# Editing a nanobody against an actinomycete monooxygenase

Our target is a monooxygenase from Actinomycetes: MTAENGLTAGTPGSPVTFINVFEISADELDAFVGKWEERARLMRDKPGFIDSRMHRARSSDSRFQLVNVSHWESQEAWEAATADPDFSARTRAAREGAKQPVTPNPAVYDVVVELTAP

We start from this nanobody, numbered sequentially along its chain: EVQLVESGGGLVQPGGSLTLSCAASGFIFSFYNMAWYRQAPGKKRELVAFITPRGRENYMDSVKGRFTISRDNAKNSVYLQMNSLRAEDTAVYYCAALNLLYQDISWGQGTLVTVSS

The predicted pose of the binder on its target:
Amino acid sequence: MTAENGLTAGTPGSPVTFINVFEISADELDAFVGKWEERARLMRDKPGFIDSRMHRARSSDSRFQLVNVSHWESQEAWEAATADPDFSARTRAAREGAKQPVTPNPAVYDVVVELTAP
Amino acid sequence: EVQLVESGGGLVQPGGSLTLSCAASGFIFSFYNMAWYRQAPGKKRELVAFITPRGRENYMDSVKGRFTISRDNAKNSVYLQMNSLRAEDTAVYYCAALNLLYQDISWGQGTLVTVSS
Repeated sequence: MTAENGLTAGTPGSPVTFINVFEISADELDAFVGKWEERARLMRDKPGFIDSRMHRARSSDSRFQLVNVSHWESQEAWEAATADPDFSARTRAAREGAKQPVTPNPAVYDVVVELTAP
Repeated sequence: EVQLVESGGGLVQPGGSLTLSCAASGFIFSFYNMAWYRQAPGKKRELVAFITPRGRENYMDSVKGRFTISRDNAKNSVYLQMNSLRAEDTAVYYCAALNLLYQDISWGQGTLVTVSS
């Protein structure tokens, strides 16, 4: 029996927010962002992709120097897209090519509070 | 290190059935999405199905209703039940562990499935 009415992970098939928070040395940012953009372009063509933004910390003192925020039509779409072997190979190459460790912190989120300016 | 060993491939006639198995070691199996991919001669390797640690399944359109992925976390094993096989299902099938933290894939050596009369 499929659990079609669960509320623990949001509504099935509903849009989700993917956020990846990177611990990375500030002096590796430009090279990593370039490689990230190459593999992000693969994601742009995947079913269910909505948009993606990569954010760079304004201060080199921040623990998390890069934050990607992307939106997908469903968690299932995001999971299927990340299973692309070409995407995986580029992700591994970018990590292994870094001169210092790059630590990703990916997760999928639902919006639980939304406020907009009047 | 991740080790994935596939078994169960072979020759089967169209309309037949086959079960693939994959034994995994070298990682905490219950934390990973597991998947089956396939690669036909001259084609790119493609995702067939994946299954999350809690059992949620996803399939490519051409295999929906014919293939079933399952996992046994106690045995560190993932399975692919293939029914109503067609000639276009002929491929080397690969077990894979999806490392969502690093967004990369670890591969087995593959098992050949040939669907031919």

Every structure here is computed, and every verdict on binding comes from a prediction of the interface, not from a measurement.

## Step 1: Leu101 to Asn and Gln103 to Arg

We begin in the binder's CDR3 loop, changing Leu101 to Asn and Gln103 to Arg. The leucine rests on the target's Pro106, the glutamine on its Phe87. Computed binding goes down sharply, and no reliable pose emerges. Added polarity may suit these nonpolar partners poorly, but we cannot separate the edits. The starting design remains our baseline.

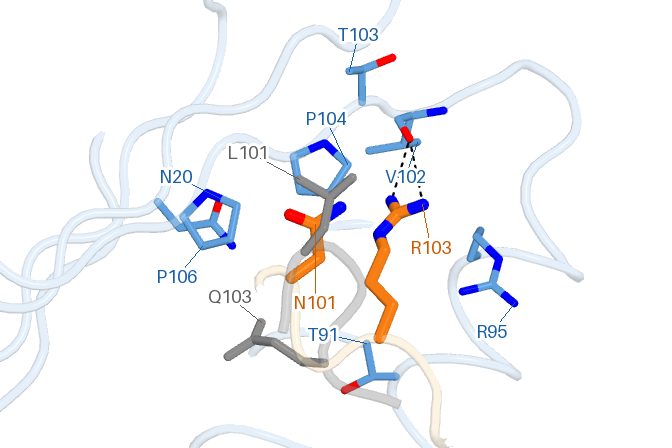
Leu101 to Asn and Gln103 to Arg, with old side chains in gray, new ones in orange, and target residues including Thr91, Arg95 and Pro106 in blue. Here and below, any dashes link polar atoms that lie close in one sampled model; the text follows the consensus of the predictions, so the two can differ.

## Step 2: Leu101 to Tyr and Ile105 to Asp

Next we pair Leu101 to Tyr, beside the target's Pro106, with Ile105 to Asp. The isoleucine lies against the target's Ala83 and Ser88, and makes backbone hydrogen bonds to Ser88 and Arg92. The pair is predicted to be strongly deleterious, so the baseline stands. With no dependable complex to inspect, we can only suspect the bulky ring, the charge at a packed site, or both.

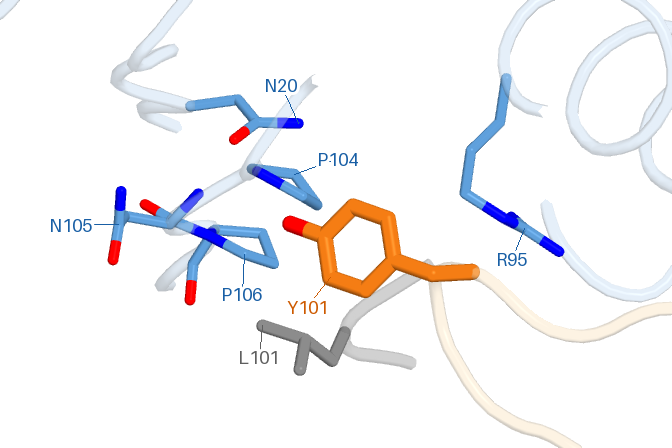
Leu101 to Tyr, overlaid on the baseline pose near the target's Pro104 and Pro106.

## Step 3: Asp104 to Leu

Now a single edit, Asp104 to Leu. This binder aspartate forms salt bridges with the target's Arg92 and Arg95. The change is computed to be highly unfavorable, and we discard it. The nanobody has no convincing placement, probably because leucine offers nothing to the positive charges on that helix.

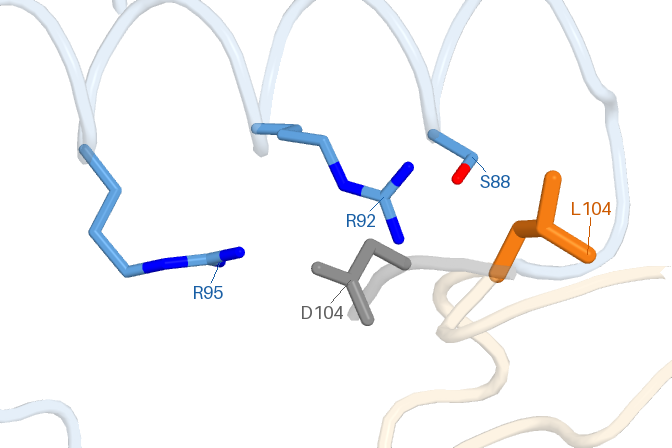
Asp104 to Leu, laid onto the baseline pose beside the target's Ser88, Arg92 and Arg95.

## Step 4: Phe50 to Gln and Tyr102 to Gln

Here we replace two aromatics, Phe50 to Gln in CDR2 and Tyr102 to Gln in CDR3. The phenylalanine leans on the target's Glu79. The tyrosine contacts the target's Arg95 and Pro104, with a backbone hydrogen bond to Arg95.

The result is predicted to be neutral, and the baseline stays. Gln50 only grazes the target's Glu79, Ala80 and Ala83, while Gln102 keeps the backbone bond and meets the target's Pro106. Neither ring seems essential, although opposing effects could cancel.

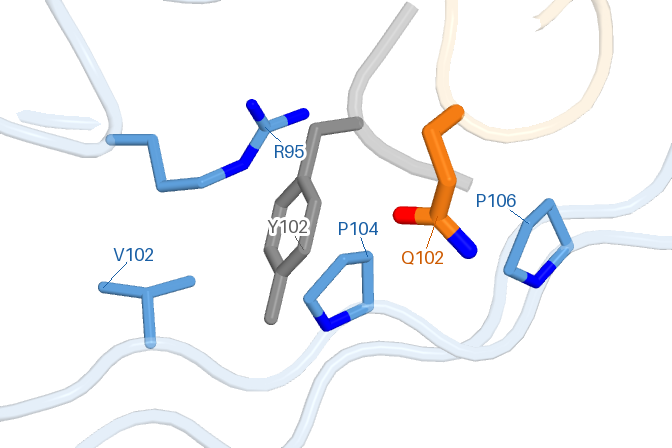
Tyr102 to Gln, with the target's Arg95, Pro104 and Pro106.

## Step 5: Tyr102 to Arg

What about Tyr102 to Arg, again replacing the ring that sits on the target's Arg95 and Pro104? Computed binding goes up, and Arg102 enters the baseline.

The backbone bond to Arg95 survives, though the ring's packing is gone. Nearby, the binder's Leu101 gains contact with the target's Trp78, and Gln103 with the target's Thr91. The arginine makes no salt bridge, so the benefit may come from how the rest of the loop settles.

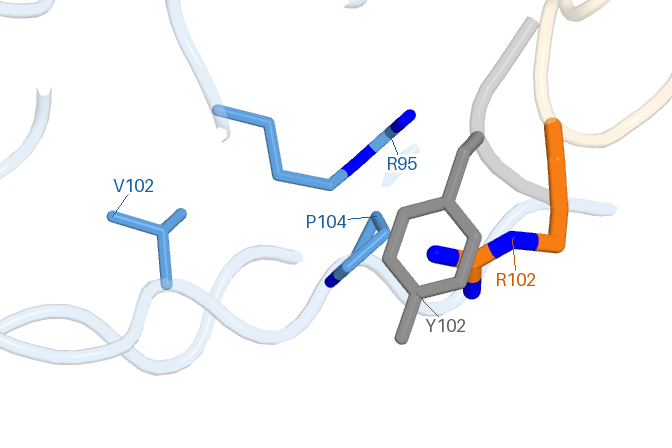
Tyr102 to Arg, beside the target's Arg95, Val102 and Pro104.

## Step 6: Gln103 to Phe

Next door, we change Gln103 to Phe. The glutamine now touches the target's Thr82, Phe87 and Thr91, with a backbone hydrogen bond to Ser88. This edit is predicted to be deleterious, and we keep glutamine.

The ring preserves those contacts and adds the target's Phe18, and the binder's Asp104 picks up a bridge to Arg95. But Leu101 comes away from the target's Pro106 and Ala107. Fitting the ring apparently costs a neighbor its packing.

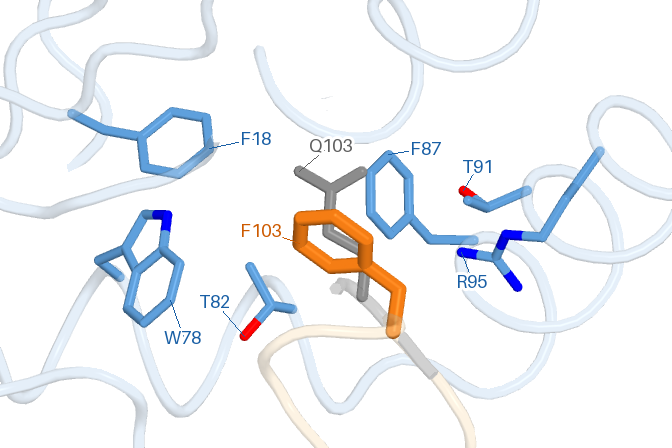
Gln103 to Phe, among the target's Phe18, Thr82, Phe87 and Thr91.

## Step 7: Pro53 to Ser

Over in CDR2, we try Pro53 to Ser. The proline just brushes Glu4 and Asn5 near the target's N-terminus. The substitution is computed to be unfavorable, so proline stays. Serine gains a backbone hydrogen bond to Glu4, which does not explain the decline. Perhaps proline's rigidity helps hold the loop's shape.

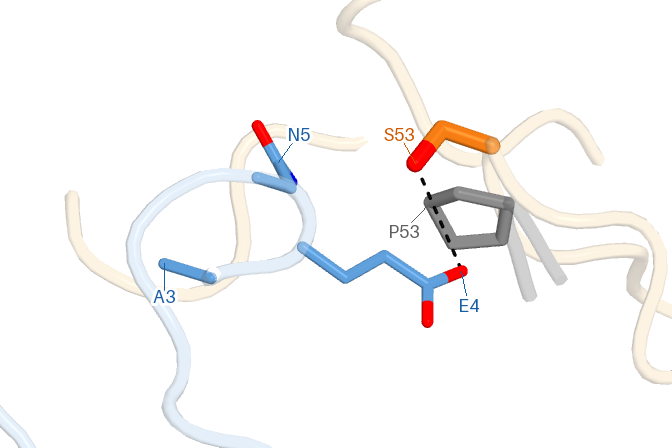
Pro53 to Ser, next to the target's Ala3, Glu4 and Asn5.

## Step 8: Asp104 to His and Ile105 to Glu

Back in CDR3, we combine Asp104 to His with Ile105 to Glu. The aspartate bridges to the target's Arg92, while the isoleucine rests on the target's Ser88 and makes backbone bonds to both. Computed binding goes down steeply, leaving the baseline unchanged and the variant's pose uncertain. Shifting the negative charge along by one residue plausibly sacrifices both the bridge and the packing.

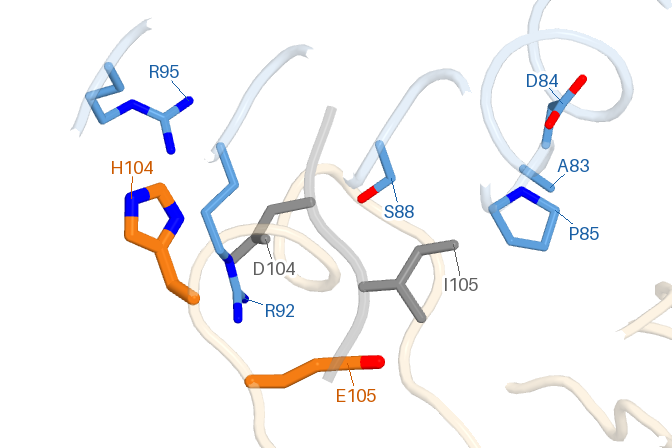
Asp104 to His and Ile105 to Glu, superimposed on the baseline pose near the target's Pro85, Ser88 and Arg92.

## Step 9: Ile105 to Gln

Now we make Ile105 to Gln alone, at that same contact with the target's Ser88 and Arg92. It is predicted to be strongly deleterious, and we drop it. No trustworthy pose remains. Glutamine is uncharged and could in principle make the same backbone bonds, so isoleucine's branched, nonpolar side chain probably helps seat this segment. That also fits the variants carrying Asp or Glu here.

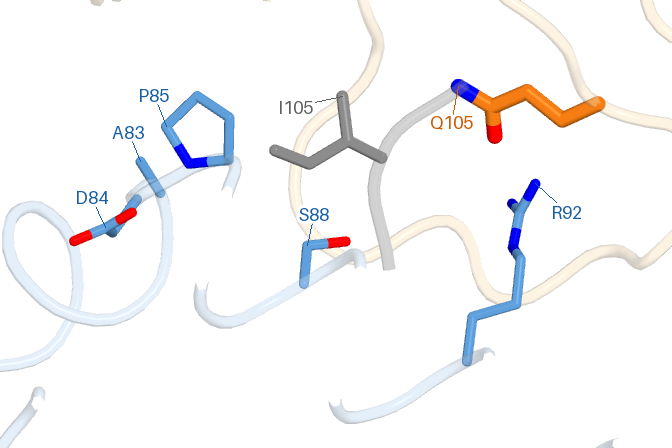
Ile105 to Gln, placed on the baseline pose by the target's Ala83, Ser88 and Arg92.

## Step 10: Pro53 to Arg and Leu101 to Ile

This step joins Pro53 to Arg with Leu101 to Ile. The proline skims the target's Glu4 and Asn5, and the leucine nestles among its Leu7, Trp78, Pro106 and Ala107. Together the edits are computed to be very unfavorable, and neither is kept. The complex is too uncertain to read. CDR2 may lose rigidity, or isoleucine, which branches closer to the backbone, may fit badly.

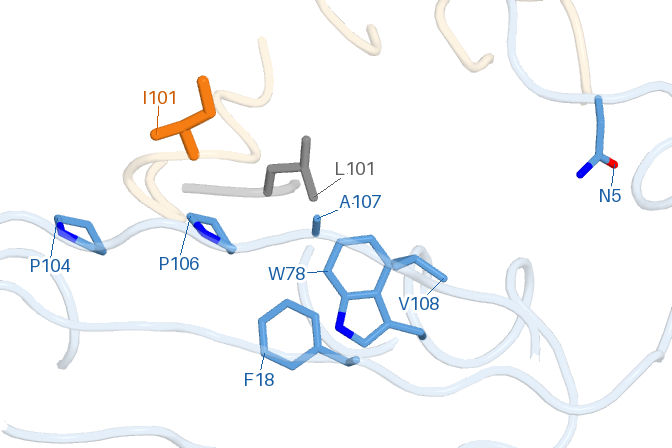
Leu101 to Ile, with target residues including Trp78, Pro106 and Ala107.

## Step 11: Arg54 to His

Consider Arg54 to His, in CDR2, where the arginine lies along the target's Thr2 and Glu4. Computed binding is essentially unchanged, and we retain the baseline. Histidine makes no lasting contact with the target, which suggests that the arginine's contacts contribute little.

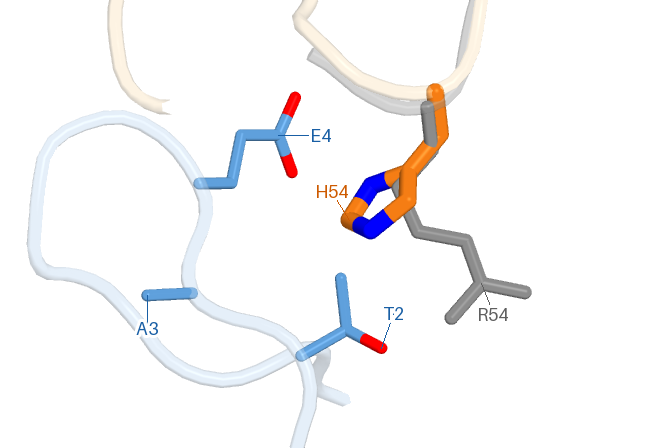
Arg54 to His, near the target's Thr2, Ala3 and Glu4.

## Step 12: Arg54 to Asn and Leu101 to Ile

We now couple Arg54 to Asn, by the target's Thr2 and Glu4, with Leu101 to Ile, at the patch around its Trp78 and Pro106. The combination is predicted to be severely deleterious, and the baseline holds.

The pose shifts. Asn54 has no stable partner, and Ile101 scarcely reaches the target's Pro104 and Pro106. The binder's Leu100 loses the target's Glu79 and Thr82, and Gln103 also loses Thr82. Since position 54 tolerates histidine, suspicion falls on Ile101, though it is not tested alone.

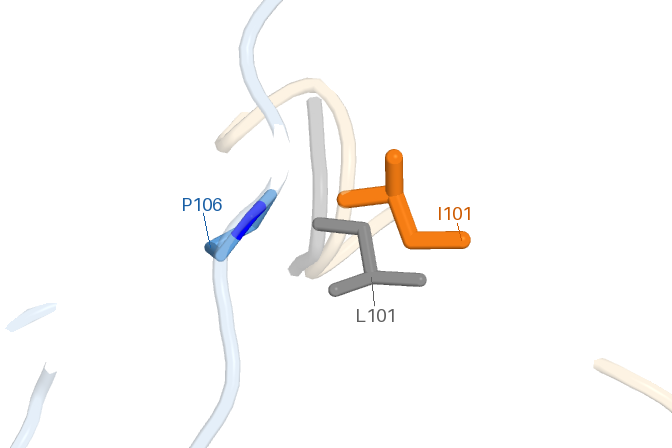
Leu101 to Ile beside the target's Pro106, with the old binder laid onto the new pose.

## Step 13: Leu100 to Arg

Our next edit is Leu100 to Arg. This CDR3 leucine presses against Trp78, Glu79, Thr82 and Ala83 on a target helix. Computed binding goes down a long way, so leucine stays. You might expect arginine to pair with Glu79, but no credible pose appears. This helix face seems to need compact nonpolar packing more than an opposite charge.

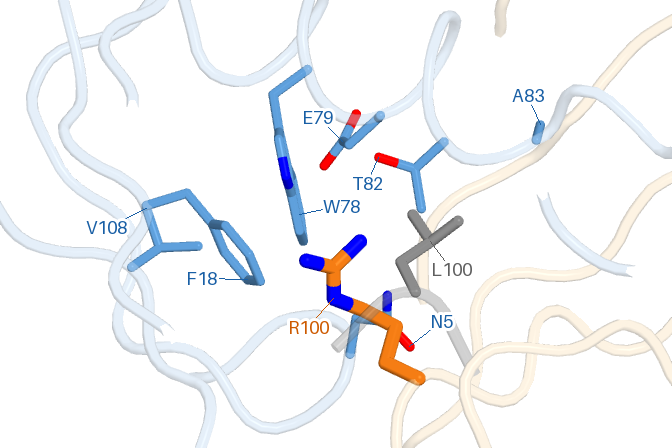
Leu100 to Arg, overlaid on the baseline pose against the target's Trp78, Glu79, Thr82 and Ala83.

## Step 14: Leu101 to Lys and Asp104 to Glu

Here we make Leu101 to Lys and Asp104 to Glu. The leucine covers the target's Leu7, Trp78, Pro106 and Ala107, and the aspartate pairs with its Arg92. The variant is computed to be highly unfavorable and is set aside.

Glu104 bridges to both Arg92 and Arg95 of the target, and the binder's Arg102 gains packing against Arg95. Yet Lys101 hardly meets the target's Pro104 and Pro106, while Leu100 and Gln103 lose the same helix contacts as in step 12. The extra salt bridge seemingly cannot repay the lost packing.

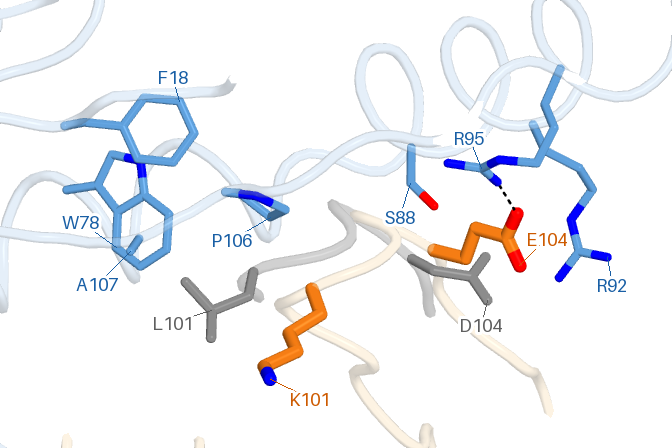
Leu101 to Lys and Asp104 to Glu, with the target's Trp78, Arg92, Arg95 and Pro106.

## Step 15: Asn33 to Ser and Asp104 to Pro

We pair Asn33 to Ser, in CDR1, with Asp104 to Pro. The asparagine lightly touches the target's Asn5, and the aspartate holds its bridge to Arg92. These edits are predicted to be strongly deleterious, and we carry neither forward. There is no settled pose. Proline removes the charge and constrains the backbone, a plausible cause, but the serine may contribute too.

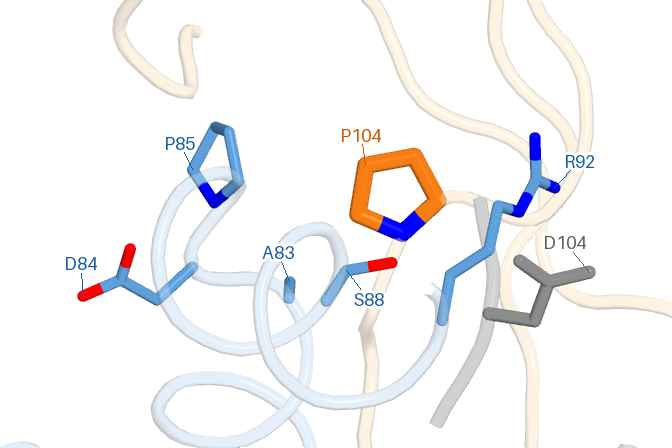
Asp104 to Pro, set onto the baseline pose near the target's Pro85, Ser88 and Arg92.

## Step 16: Phe31 to Ser and Asn33 to Tyr

Within CDR1, we change Phe31 to Ser and Asn33 to Tyr. The phenylalanine has no consistent contact, and the asparagine only grazes the target's Asn5. The pair is predicted to be strongly beneficial, and both edits join the baseline.

Tyr33 lies against the target's Glu79 and hydrogen bonds to it, Ser31 brushes the target's Asn5, and Gln103 gains a hydrogen bond to the target's Thr91. Tyrosine's reach and hydroxyl offer an appealing explanation, but removing the phenylalanine may also help, so the credit goes to the pair.

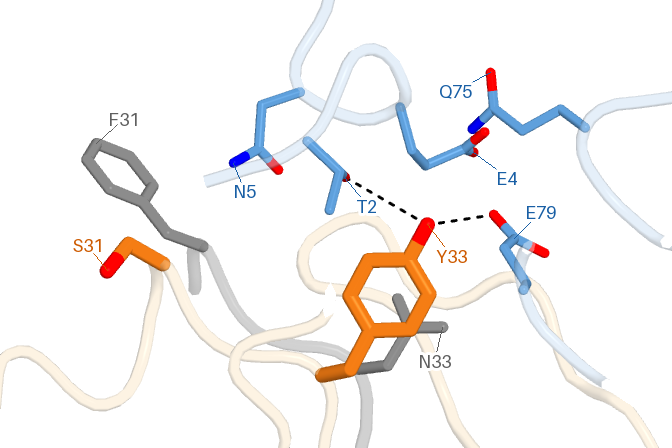
Phe31 to Ser and Asn33 to Tyr, with the target's Asn5, Gln75 and Glu79.

## What this target wants

The best design carries Phe31 to Ser, Asn33 to Tyr and Tyr102 to Arg, and its computed binding is far better than the starting design's. Here is its sequence: EVQLVESGGGLVQPGGSLTLSCAASGFIFSSYYMAWYRQAPGKKRELVAFITPRGRENYMDSVKGRFTISRDNAKNSVYLQMNSLRAEDTAVYYCAALNLLRQDISWGQGTLVTVSS

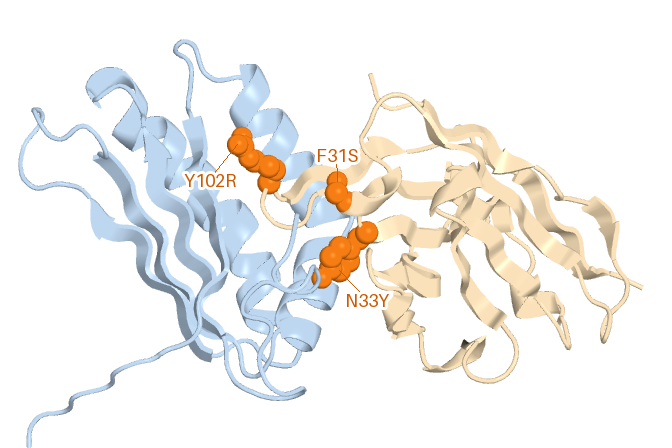
The whole final complex, with the target in pale blue, the binder in pale orange, and side chains that differ from the start as orange spheres.

In this confidently modelled complex, CDR3 carries much of the interface. The predictions favor leucine at binder position 100, against the target helix from Trp78 to Ala83, and isoleucine at 105, against the target's Ser88. They also favor leucine at 101, on the target's Trp78, Pro106 and Ala107, though that evidence comes from paired edits.

Between these nonpolar anchors, the predictions prefer polar residues: Arg102, with its backbone bond to the target's Arg95, Gln103 bonding to the target's Thr91, and Asp104 supplying a negative charge for the target's Arg92.

Outside CDR3, they favor Ser31 together with Tyr33, and proline at 53, while position 54 looks more forgiving. The binder's Tyr33, Phe50 and Arg56 gather around the target's Glu79. The framework takes part as well, although no step tests it: Tyr37 and Trp107 rest on the target's Pro85, and Lys44 pairs with its Asp86.

The predictions argue against putting charged or polar side chains on the nonpolar anchors, removing the acid at binder position 104, or placing phenylalanine at 103. Above all, they favor new contacts that leave the CDR3 anchors seated.